Engineer: The target is aminodeoxychorismate/anthranilate synthase component II from Flavobacteriales: MSMREDMRVCLCERSNLRPMRITLFDNHDSFTWNLAHDLGRFGWTVNVVREGAWTADHWVQTDALVLSPGPGLPEEHAQLMDVTAEALRRGVPTLGVCLGMQALAVHAGGTLRNLEAPLHGRRSAMTVDAAAATCGPLGTMWEGLGPSMEVGHYHSWVVEEESLPAGWHVNARSSQGVPMAMGHESLPVAGVQFHPESVLTPQGRDLLRGWGEAAQRCLAISASNVSLNFS

The starting binder is a nanobody, numbered sequentially rather than by an antibody scheme: QVQLVESGGGLVQAGGSLRLSCAASGSIFSVTEMGWYRQAPGKQRDFLAVITEDGITFYADSVKGRFTISRDNAKNTAYLQMNSLKVEDTAVYYCAARLFTPSSKNYWGQGTQVTVSS

Predicted structure:
């Protein structure tokens, strides 16, 4: 069976499968709950786990992970970096939002820079890369979005694109060329620097739905591969 | 440094109304967004509504049409008008604010109890 046929005919997509369980790792941001509400609208279970409360049992209960916004820098959140590293090691589909995107980049060995003139509380258009929808396991999250999206800005730190190792791609940029989204060509991870939960990001819920659907496909592919390995 | 104080909670009969207030103080920065949330015993915190400084709003589906968020920028105060209250609306109600600052630092009030009797 071809890889394309496995995905198309995958019987694990049958309607009686339990809802995907998203864990939202809360970095002490009040707007984590806006994210939880938005993600919960698509039939998925969303469980919010605050930084400091994460335990090994949460991995058993997590199908996909969202890393919330939060104050400061990723390395100031020791549990954030440990959870990030373990999610990638386990191959858990992951979305990093704002601080969470930065955690993914720092984990990969990338660096951050401070913006000279941040646009806090403002919206502007970003350009979605034409290849974003075909980039890696989560690329389909971008289908139907772009080439331009209006997004809300709440950050002062951004990822240095040149510091990202091979395999990472910037999927969207501000008009000033700032990386606003990234993905990986083979890992089921994505990051967005903007806030899809903000009222200033009108298509943000469409993006969250797209991510969740892509994560479900990743999980379905993994289940099919395990079934085919009859050792 | 930033303090948020909720008020206006209390006991109300089903079908009744309450108006919650959340006053923000102690900041030289503009409050860009204010939101209302609630938490019933044994449940996760729920998002209810958010309003920006220029008046753009968004509501959770569960309260749309019954609750109205508004704000008075001169007083740095947000309000939640709650109409047609149900027993299921019983919870501690929390206010949160985001400031126009370099960080997304979290600012929560202490909460105010709303109890809806049948």
């Amino acid at each position: 069976m071809s890889m394309r046929e496995d995905m198309r005919v995958c019987l694990c997509e049958r309607s009686n499968l339990r809802p995907m369980r998203i864990t939202l790792f809360d970095n002490h941001d009040s707007f984590t709950w806006n994210l939880a509400h938005d993600l919960g609208r698509f039939g998925w279970t969303v469980n919010v786990v605050r930084e400091g409360a994460w335990t090994a049992d949460h991995w058993v209960q997590t199908d996909a992970l969202v890393l919330s916004p939060g104050p400061g820098l990723p390395e100031e959140h020791a549990q954030l970096m440990d959870v990030t590293a373990e999610a990638l090691r386990r191959g858990v589909p992951t979305l990093g939002v704002c601080l969470g995107m930065q955690a993914l980049a720092v984990h990969a060995g990338g660096t951050l820079r401070n913006l000279e003139a941040p646009l806090h509380g403002r919206r502007s258009a970003m350009t979605v890369d034409a290849a974003a929808a075909t980039c890696g396991p989560l690329g389909t999250m971008w289908e139907g979005l772009g080439p331009s999206m209006e997004v809300g800005h709440y950050h002062s730190w951004v990822v240095e694109e040149e510091s990202l190792p091979a395999g990472w791609h910037v999927n969207a940029r501000s008009s000033q060329g700032v990386p606003m989204a990234m993905g990986h060509e083979s890992l089921p991870v994505a990051g967005v620097q903007f806030h899809p939960e903000s009222v200033l990001t009108p298509q943000g819920r469409d993006l969250l739905r797209g991510w969740g659907e892509a994560a479900q496909r990743c999980l379905a592919i993994s289940a099919s591969n395990v079934s085919l390995n009859f050792s | 440094q930033v303090q948020l104080v909720e008020s206006g909670g209390g006991l109300v009969q089903a079908g009744g109304s309450l108006r919650l207030s959340c006053a923000a103080s102690g900041s030289i920065f503009s409050v860009t967004e204010m939101g209302w949330y609630r938490q019933a015993p044994g449940k996760q915190r729920d998002f209810l509504a958010v309003i920006t400084e220029d008046g753009i709003t968004f509501y959770a589906d569960s309260v749309k049409g019954r609750f109205t968020i508004s704000r008075d920028n001169a007083k740095n105060t947000a309000y939640l008008q709650m109409n047609s209250l149900k027993v299921e609306d019983t919870a501690v109600y929390y206010c949160a604010a985001r400031l126009f600052t370099p960080s997304s630092k979290n600012y929560w009030g202490q909460g105010t109890q709303v109890t809806v009797s049948s």

Where does it sit?

Analyst: Every structure and effect on binding here is computed, not measured. The binder's framework covers target W33, N34 and H37, while CDR2 meets target V199. CDR3 reaches target D29, S30 and F31, and the loops carrying H120, Y154 and S156.

Engineer: Binder E53, in CDR2, has no consistent target contact. Is binding better after E53L, or not?

Analyst: It's predicted to be far worse. No reliable bound arrangement emerges, and the contacts don't explain why.

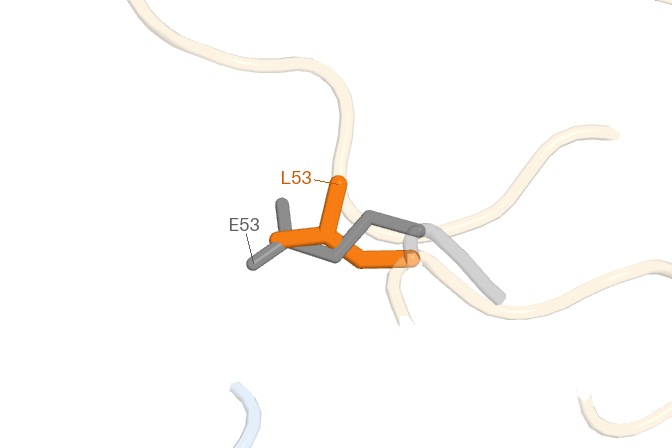
E53L is overlaid on the earlier pose, old side chain gray and new orange, with no target residues (blue elsewhere) near enough to draw. Each close-up shows one of several predicted models, with close polar atoms joined by dashes; only those that persist from model to model count as bonds in the text.

Engineer: Binder F100, in CDR3, rests against target H120. Is binding impaired by F100Y?

Analyst: No, predicted binding is preserved, but without a gain the edit isn't kept. Tyrosine leans on target R122 instead, apparently an even trade.

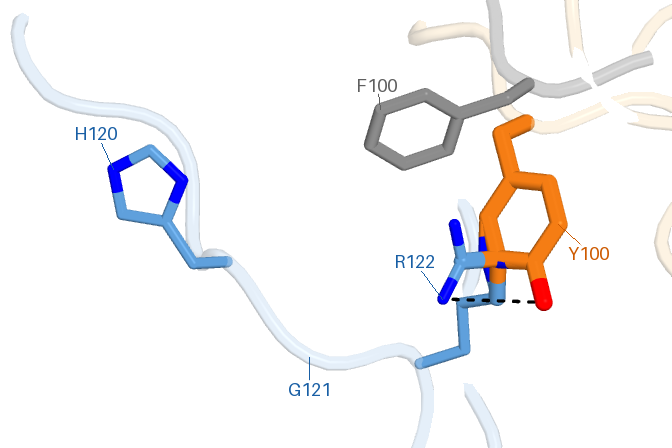
F100Y is shown with target H120, G121 and R122.

Engineer: Binder N106, in CDR3, touches target D29 and hydrogen-bonds to the side chain and backbone of S30. Verdict on N106S?

Analyst: Strongly beneficial in the prediction, making this the best design so far. Serine keeps both bonds, adds one to target D29 and touches F31, as binder A96 now does too. The smaller side chain probably lets the surfaces sit closer.

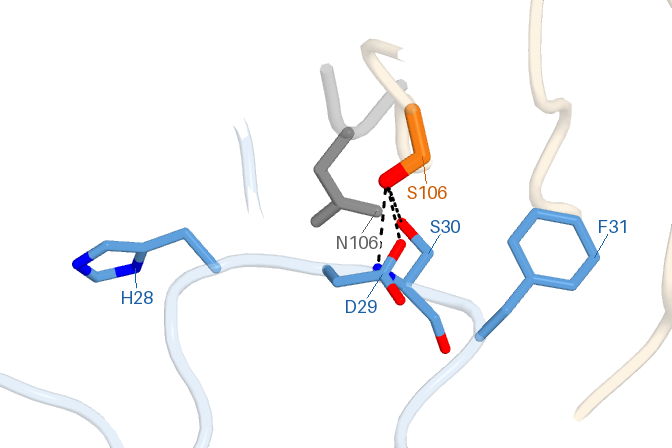
N106S is shown with target H28, D29, S30 and F31.

Engineer: Binder P102, in CDR3, hydrogen-bonds through its backbone to target S156, while the new serine holds D29 and S30. Could P102R/S106T give a tighter hold?

Analyst: No, a much looser one is predicted, with no dependable placement. Threonine's extra methyl may crowd the serine's niche, but either edit could be responsible.

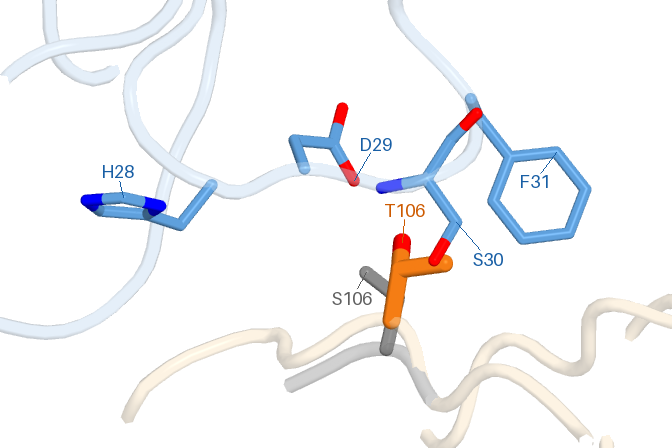
S106T is overlaid on the earlier pose beside target D29, S30 and F31.

Engineer: Back to binder F100, against target H120. Is binding better after F100T, or not?

Analyst: Not better; it's predicted to be about unchanged, so phenylalanine stays. Threonine's backbone bonds to target H120. That may offset two losses: binder Q44's bond to target V46, and binder R98's salt bridge with target D29.

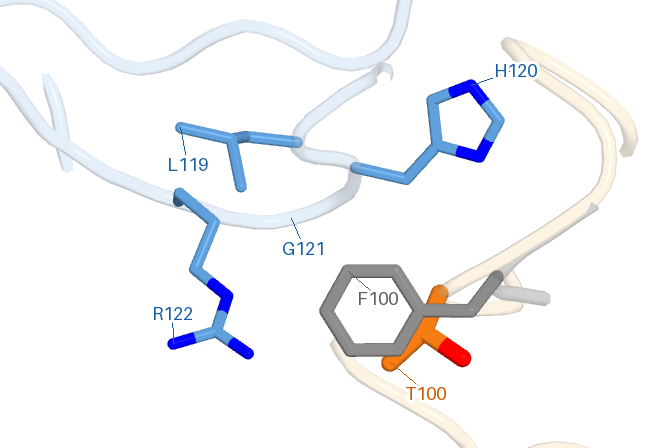
F100T is shown with target L119, H120, G121 and R122.

Engineer: Binder S106 bonds to target D29 and S30 and touches F31. Is binding impaired by S106Q?

Analyst: Yes, severely in the prediction, and the candidate has no convincing bound position. Since serine also beats asparagine, space here is probably tight.

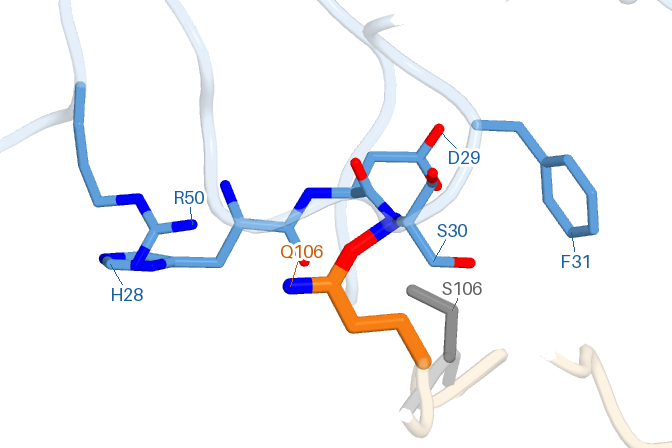
S106Q is shown with target D29, S30, F31 and R50.

Engineer: Binder F58, in CDR2, lies against target H37 and V199, and binder F100 against target H120. Verdict on F58D/F100Y?

Analyst: Beneficial, as modelled, so both join N106S in the best design so far. Aspartate still touches target V199 and forms a salt bridge with R205, despite the like charge of nearby D38. Tyrosine again meets target R122. F100Y alone is neutral on the starting design, which points to the salt bridge, though F58D is never tried alone.

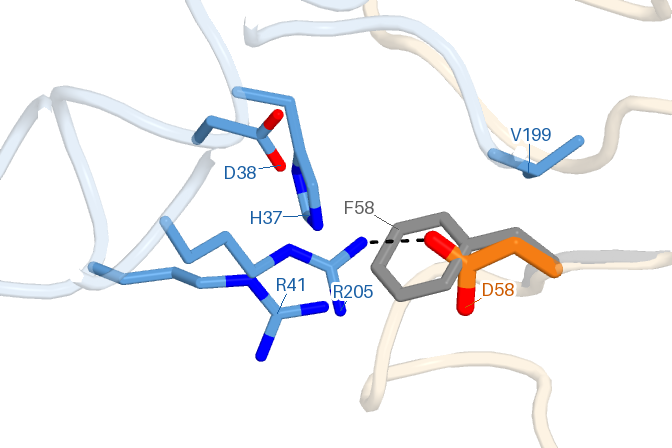
F58D is shown with target H37, D38, V199 and R205.

Engineer: Binder G35, in CDR1, only grazes target F31. Could G35L tighten the hold?

Analyst: No, the expected hold is far looser, with no trustworthy complex. There may be too little room for leucine.

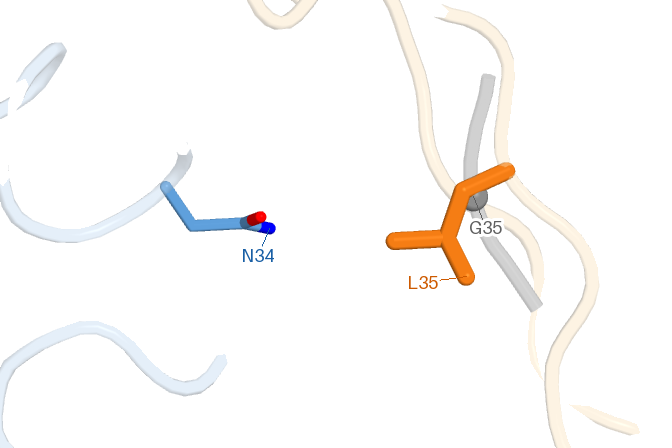
G35L is shown with target N34.

Engineer: At that same glycine beside target F31, is binding better after G35P, or not?

Analyst: Not better. It's predicted to be worse, so glycine stays. Proline does settle against target F31, and binder T32 and Y37 gain hydrogen bonds. However, binder Q44 and W108 each lose one, and A96 leaves target F31. Filling this space seems to shift the surrounding contacts.

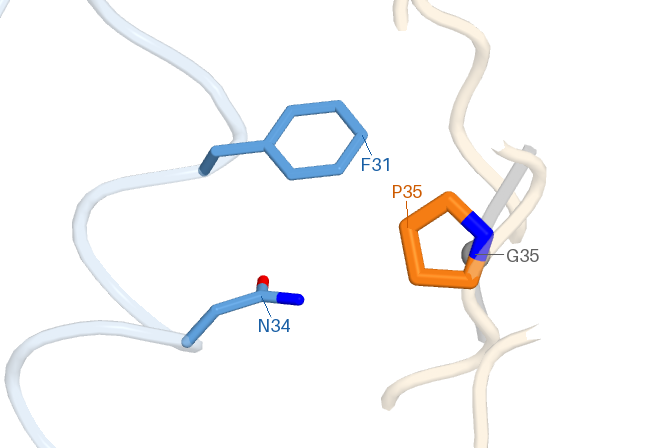
G35P is shown with target F31 and N34.

Engineer: Binder T57, in CDR2, brushes target V199. Binder R98, in CDR3, pairs with target D29 and lies against F31 and Y154. Is binding impaired by T57R/R98L?

Analyst: Yes, predicted binding falls sharply. The new arginine still only brushes target V199. Leucine keeps both aromatic contacts but cannot form a salt bridge, and binder A96 loses target F31. Removing positive charge near acidic target residues may be costly, but the two edits aren't separated.

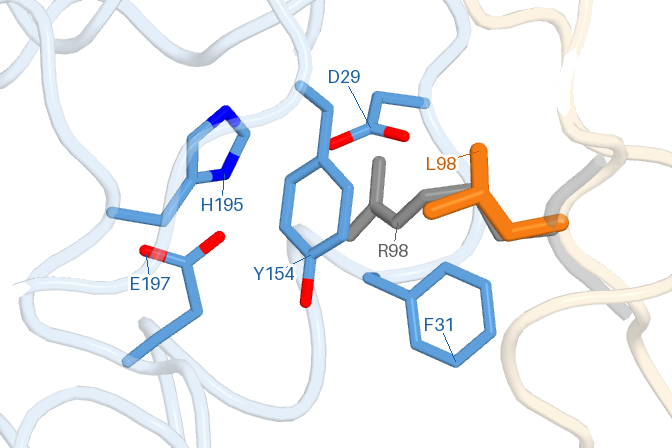
R98L is shown with target D29, F31, Y154, H195 and E197.

Engineer: Binder P102 has that backbone bond to target S156. Verdict on P102Y?

Analyst: Detrimental, as computed. Tyrosine keeps the bond and reaches target P118, and binder R98 swaps target D29 for H195. Binder Q44 and S106 each lose a hydrogen bond, suggesting that the ring disturbs the wider fit.

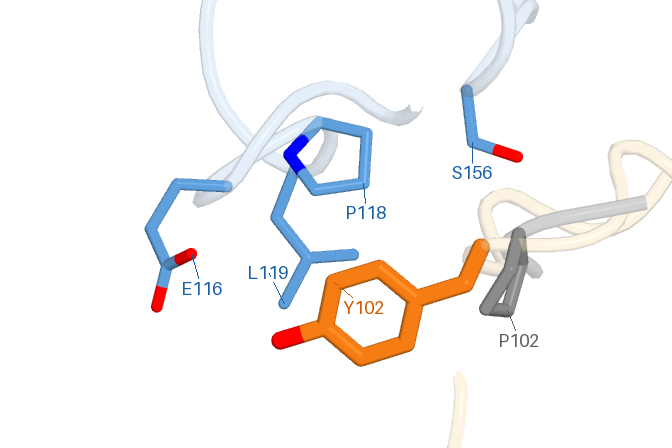
P102Y is shown with target E116, P118, L119 and S156.

Engineer: Could P102N, at the same contact with target S156, give a tighter hold?

Analyst: No, the modelled hold is looser, so proline stays. Asparagine merely skims target H120 and S156, without the backbone bond, and binder Y37, A96 and S106 each lose a contact. Proline's rigidity may shape the loop in a way neither replacement can.

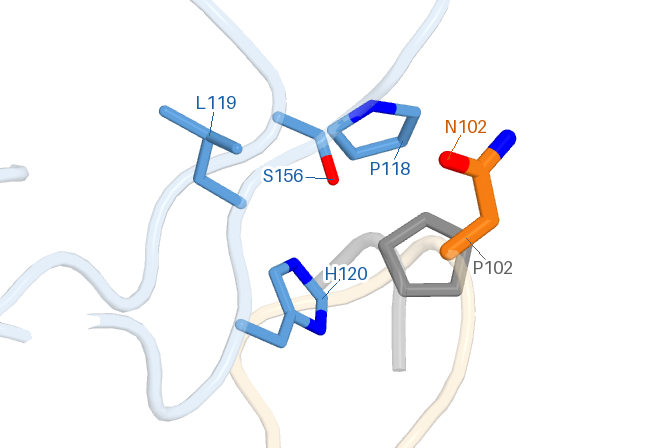
P102N is shown with target P118, L119, H120 and S156.

Engineer: Binder S103, in CDR3, sits against target P71. Is binding better after S103V, or not?

Analyst: It's predicted to be worse. Valine leaves target P71 and hardly reaches G72 or Y154. Binder T32 gains contact with target Y154, and binder R98 again trades target D29 for H195. A branched, nonpolar side chain may fit this spot poorly.

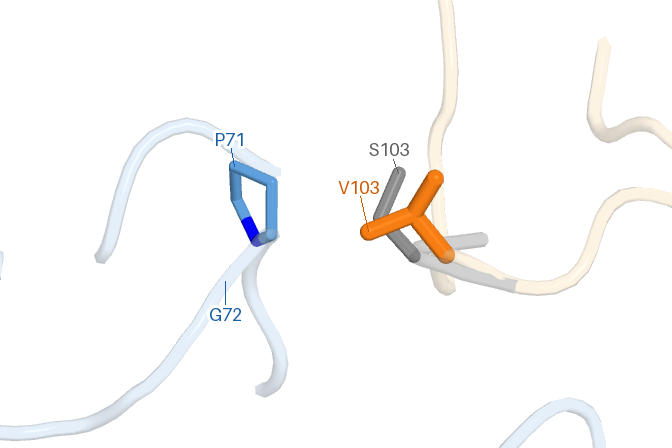
S103V is shown with target P71 and G72.

Engineer: With serine still against target P71, is binding impaired by S103Q?

Analyst: No, it's expected to be preserved, though without a gain serine stays. Glutamine makes only glancing contact with target P71, so losing that packing probably doesn't explain valine's result by itself.

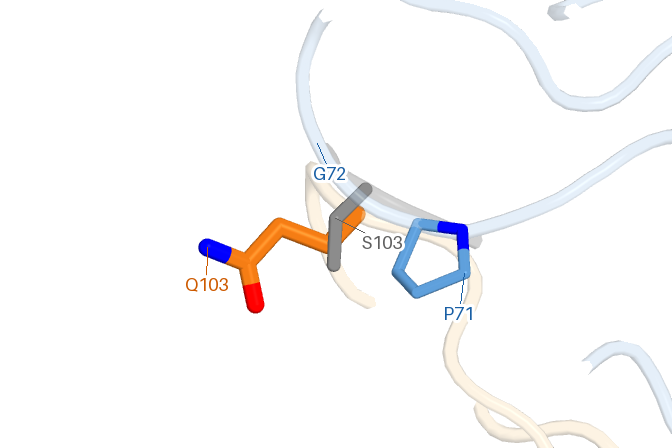
S103Q is shown with target P71 and G72.

Engineer: Binder S104, in CDR3, touches target Y154. Verdict on S104Y?

Analyst: Beneficial in the prediction, and the edit is kept. Tyrosine nestles among target D29, G70, Y154 and H195, and hydrogen-bonds to D29. Binder R98 gives up target D29 and bonds to H195. Binder T52 also meets target L200, and binder Y107's backbone bonds to target S30. The ring likely fills space that serine leaves empty.

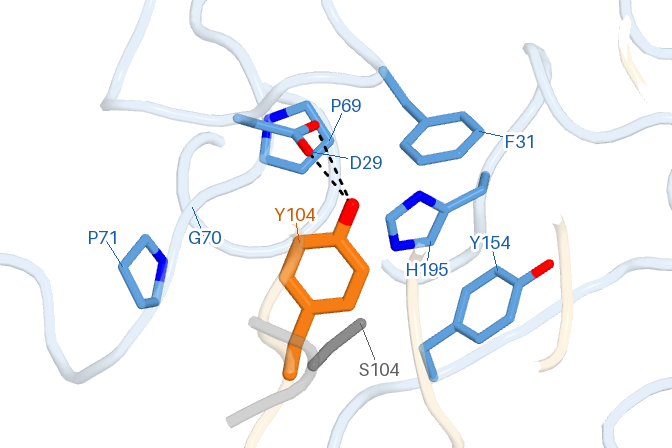
S104Y is shown with target D29, G70, Y154 and H195.

Engineer: Which candidate is best overall?

Analyst: The one carrying F58D/F100Y/S104Y/N106S, predicted to bind far better than the start, with a confidently modelled interface: QVQLVESGGGLVQAGGSLRLSCAASGSIFSVTEMGWYRQAPGKQRDFLAVITEDGITDYADSVKGRFTISRDNAKNTAYLQMNSLKVEDTAVYYCAARLYTPSYKSYWGQGTQVTVSS

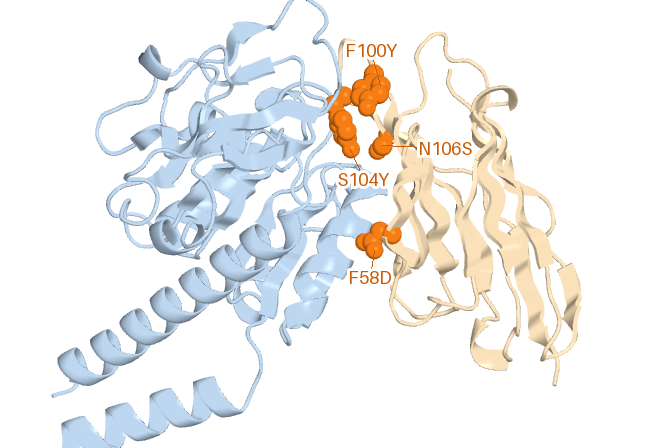
The whole final complex is shown with the target pale blue, the binder pale orange and the changed side chains as orange spheres.

Engineer: What does this target want from a binder?

Analyst: Around target D29, S30, F31 and Y154, the predictions favor a small hydrogen-bonding serine at binder 106 and a tyrosine at 104. They also seem to favor keeping binder R98, which ends up paired with target E197. Acidic binder residues at 58 and 61 complement target R205 and R41. The framework aromatics Y37, F47 and W108 cover the target's helical stretch from S30 to H37, while binder E33 bonds to target Y154 and S198.

On the binder, position 100 tolerates phenylalanine, tyrosine or threonine, and 103 accepts serine or glutamine. The predictions disfavor leucine at 53, valine at 103, larger side chains at 106, and the replacements tried for G35 and P102. A new local contact appears worthwhile only if the rest of the interface can accommodate it.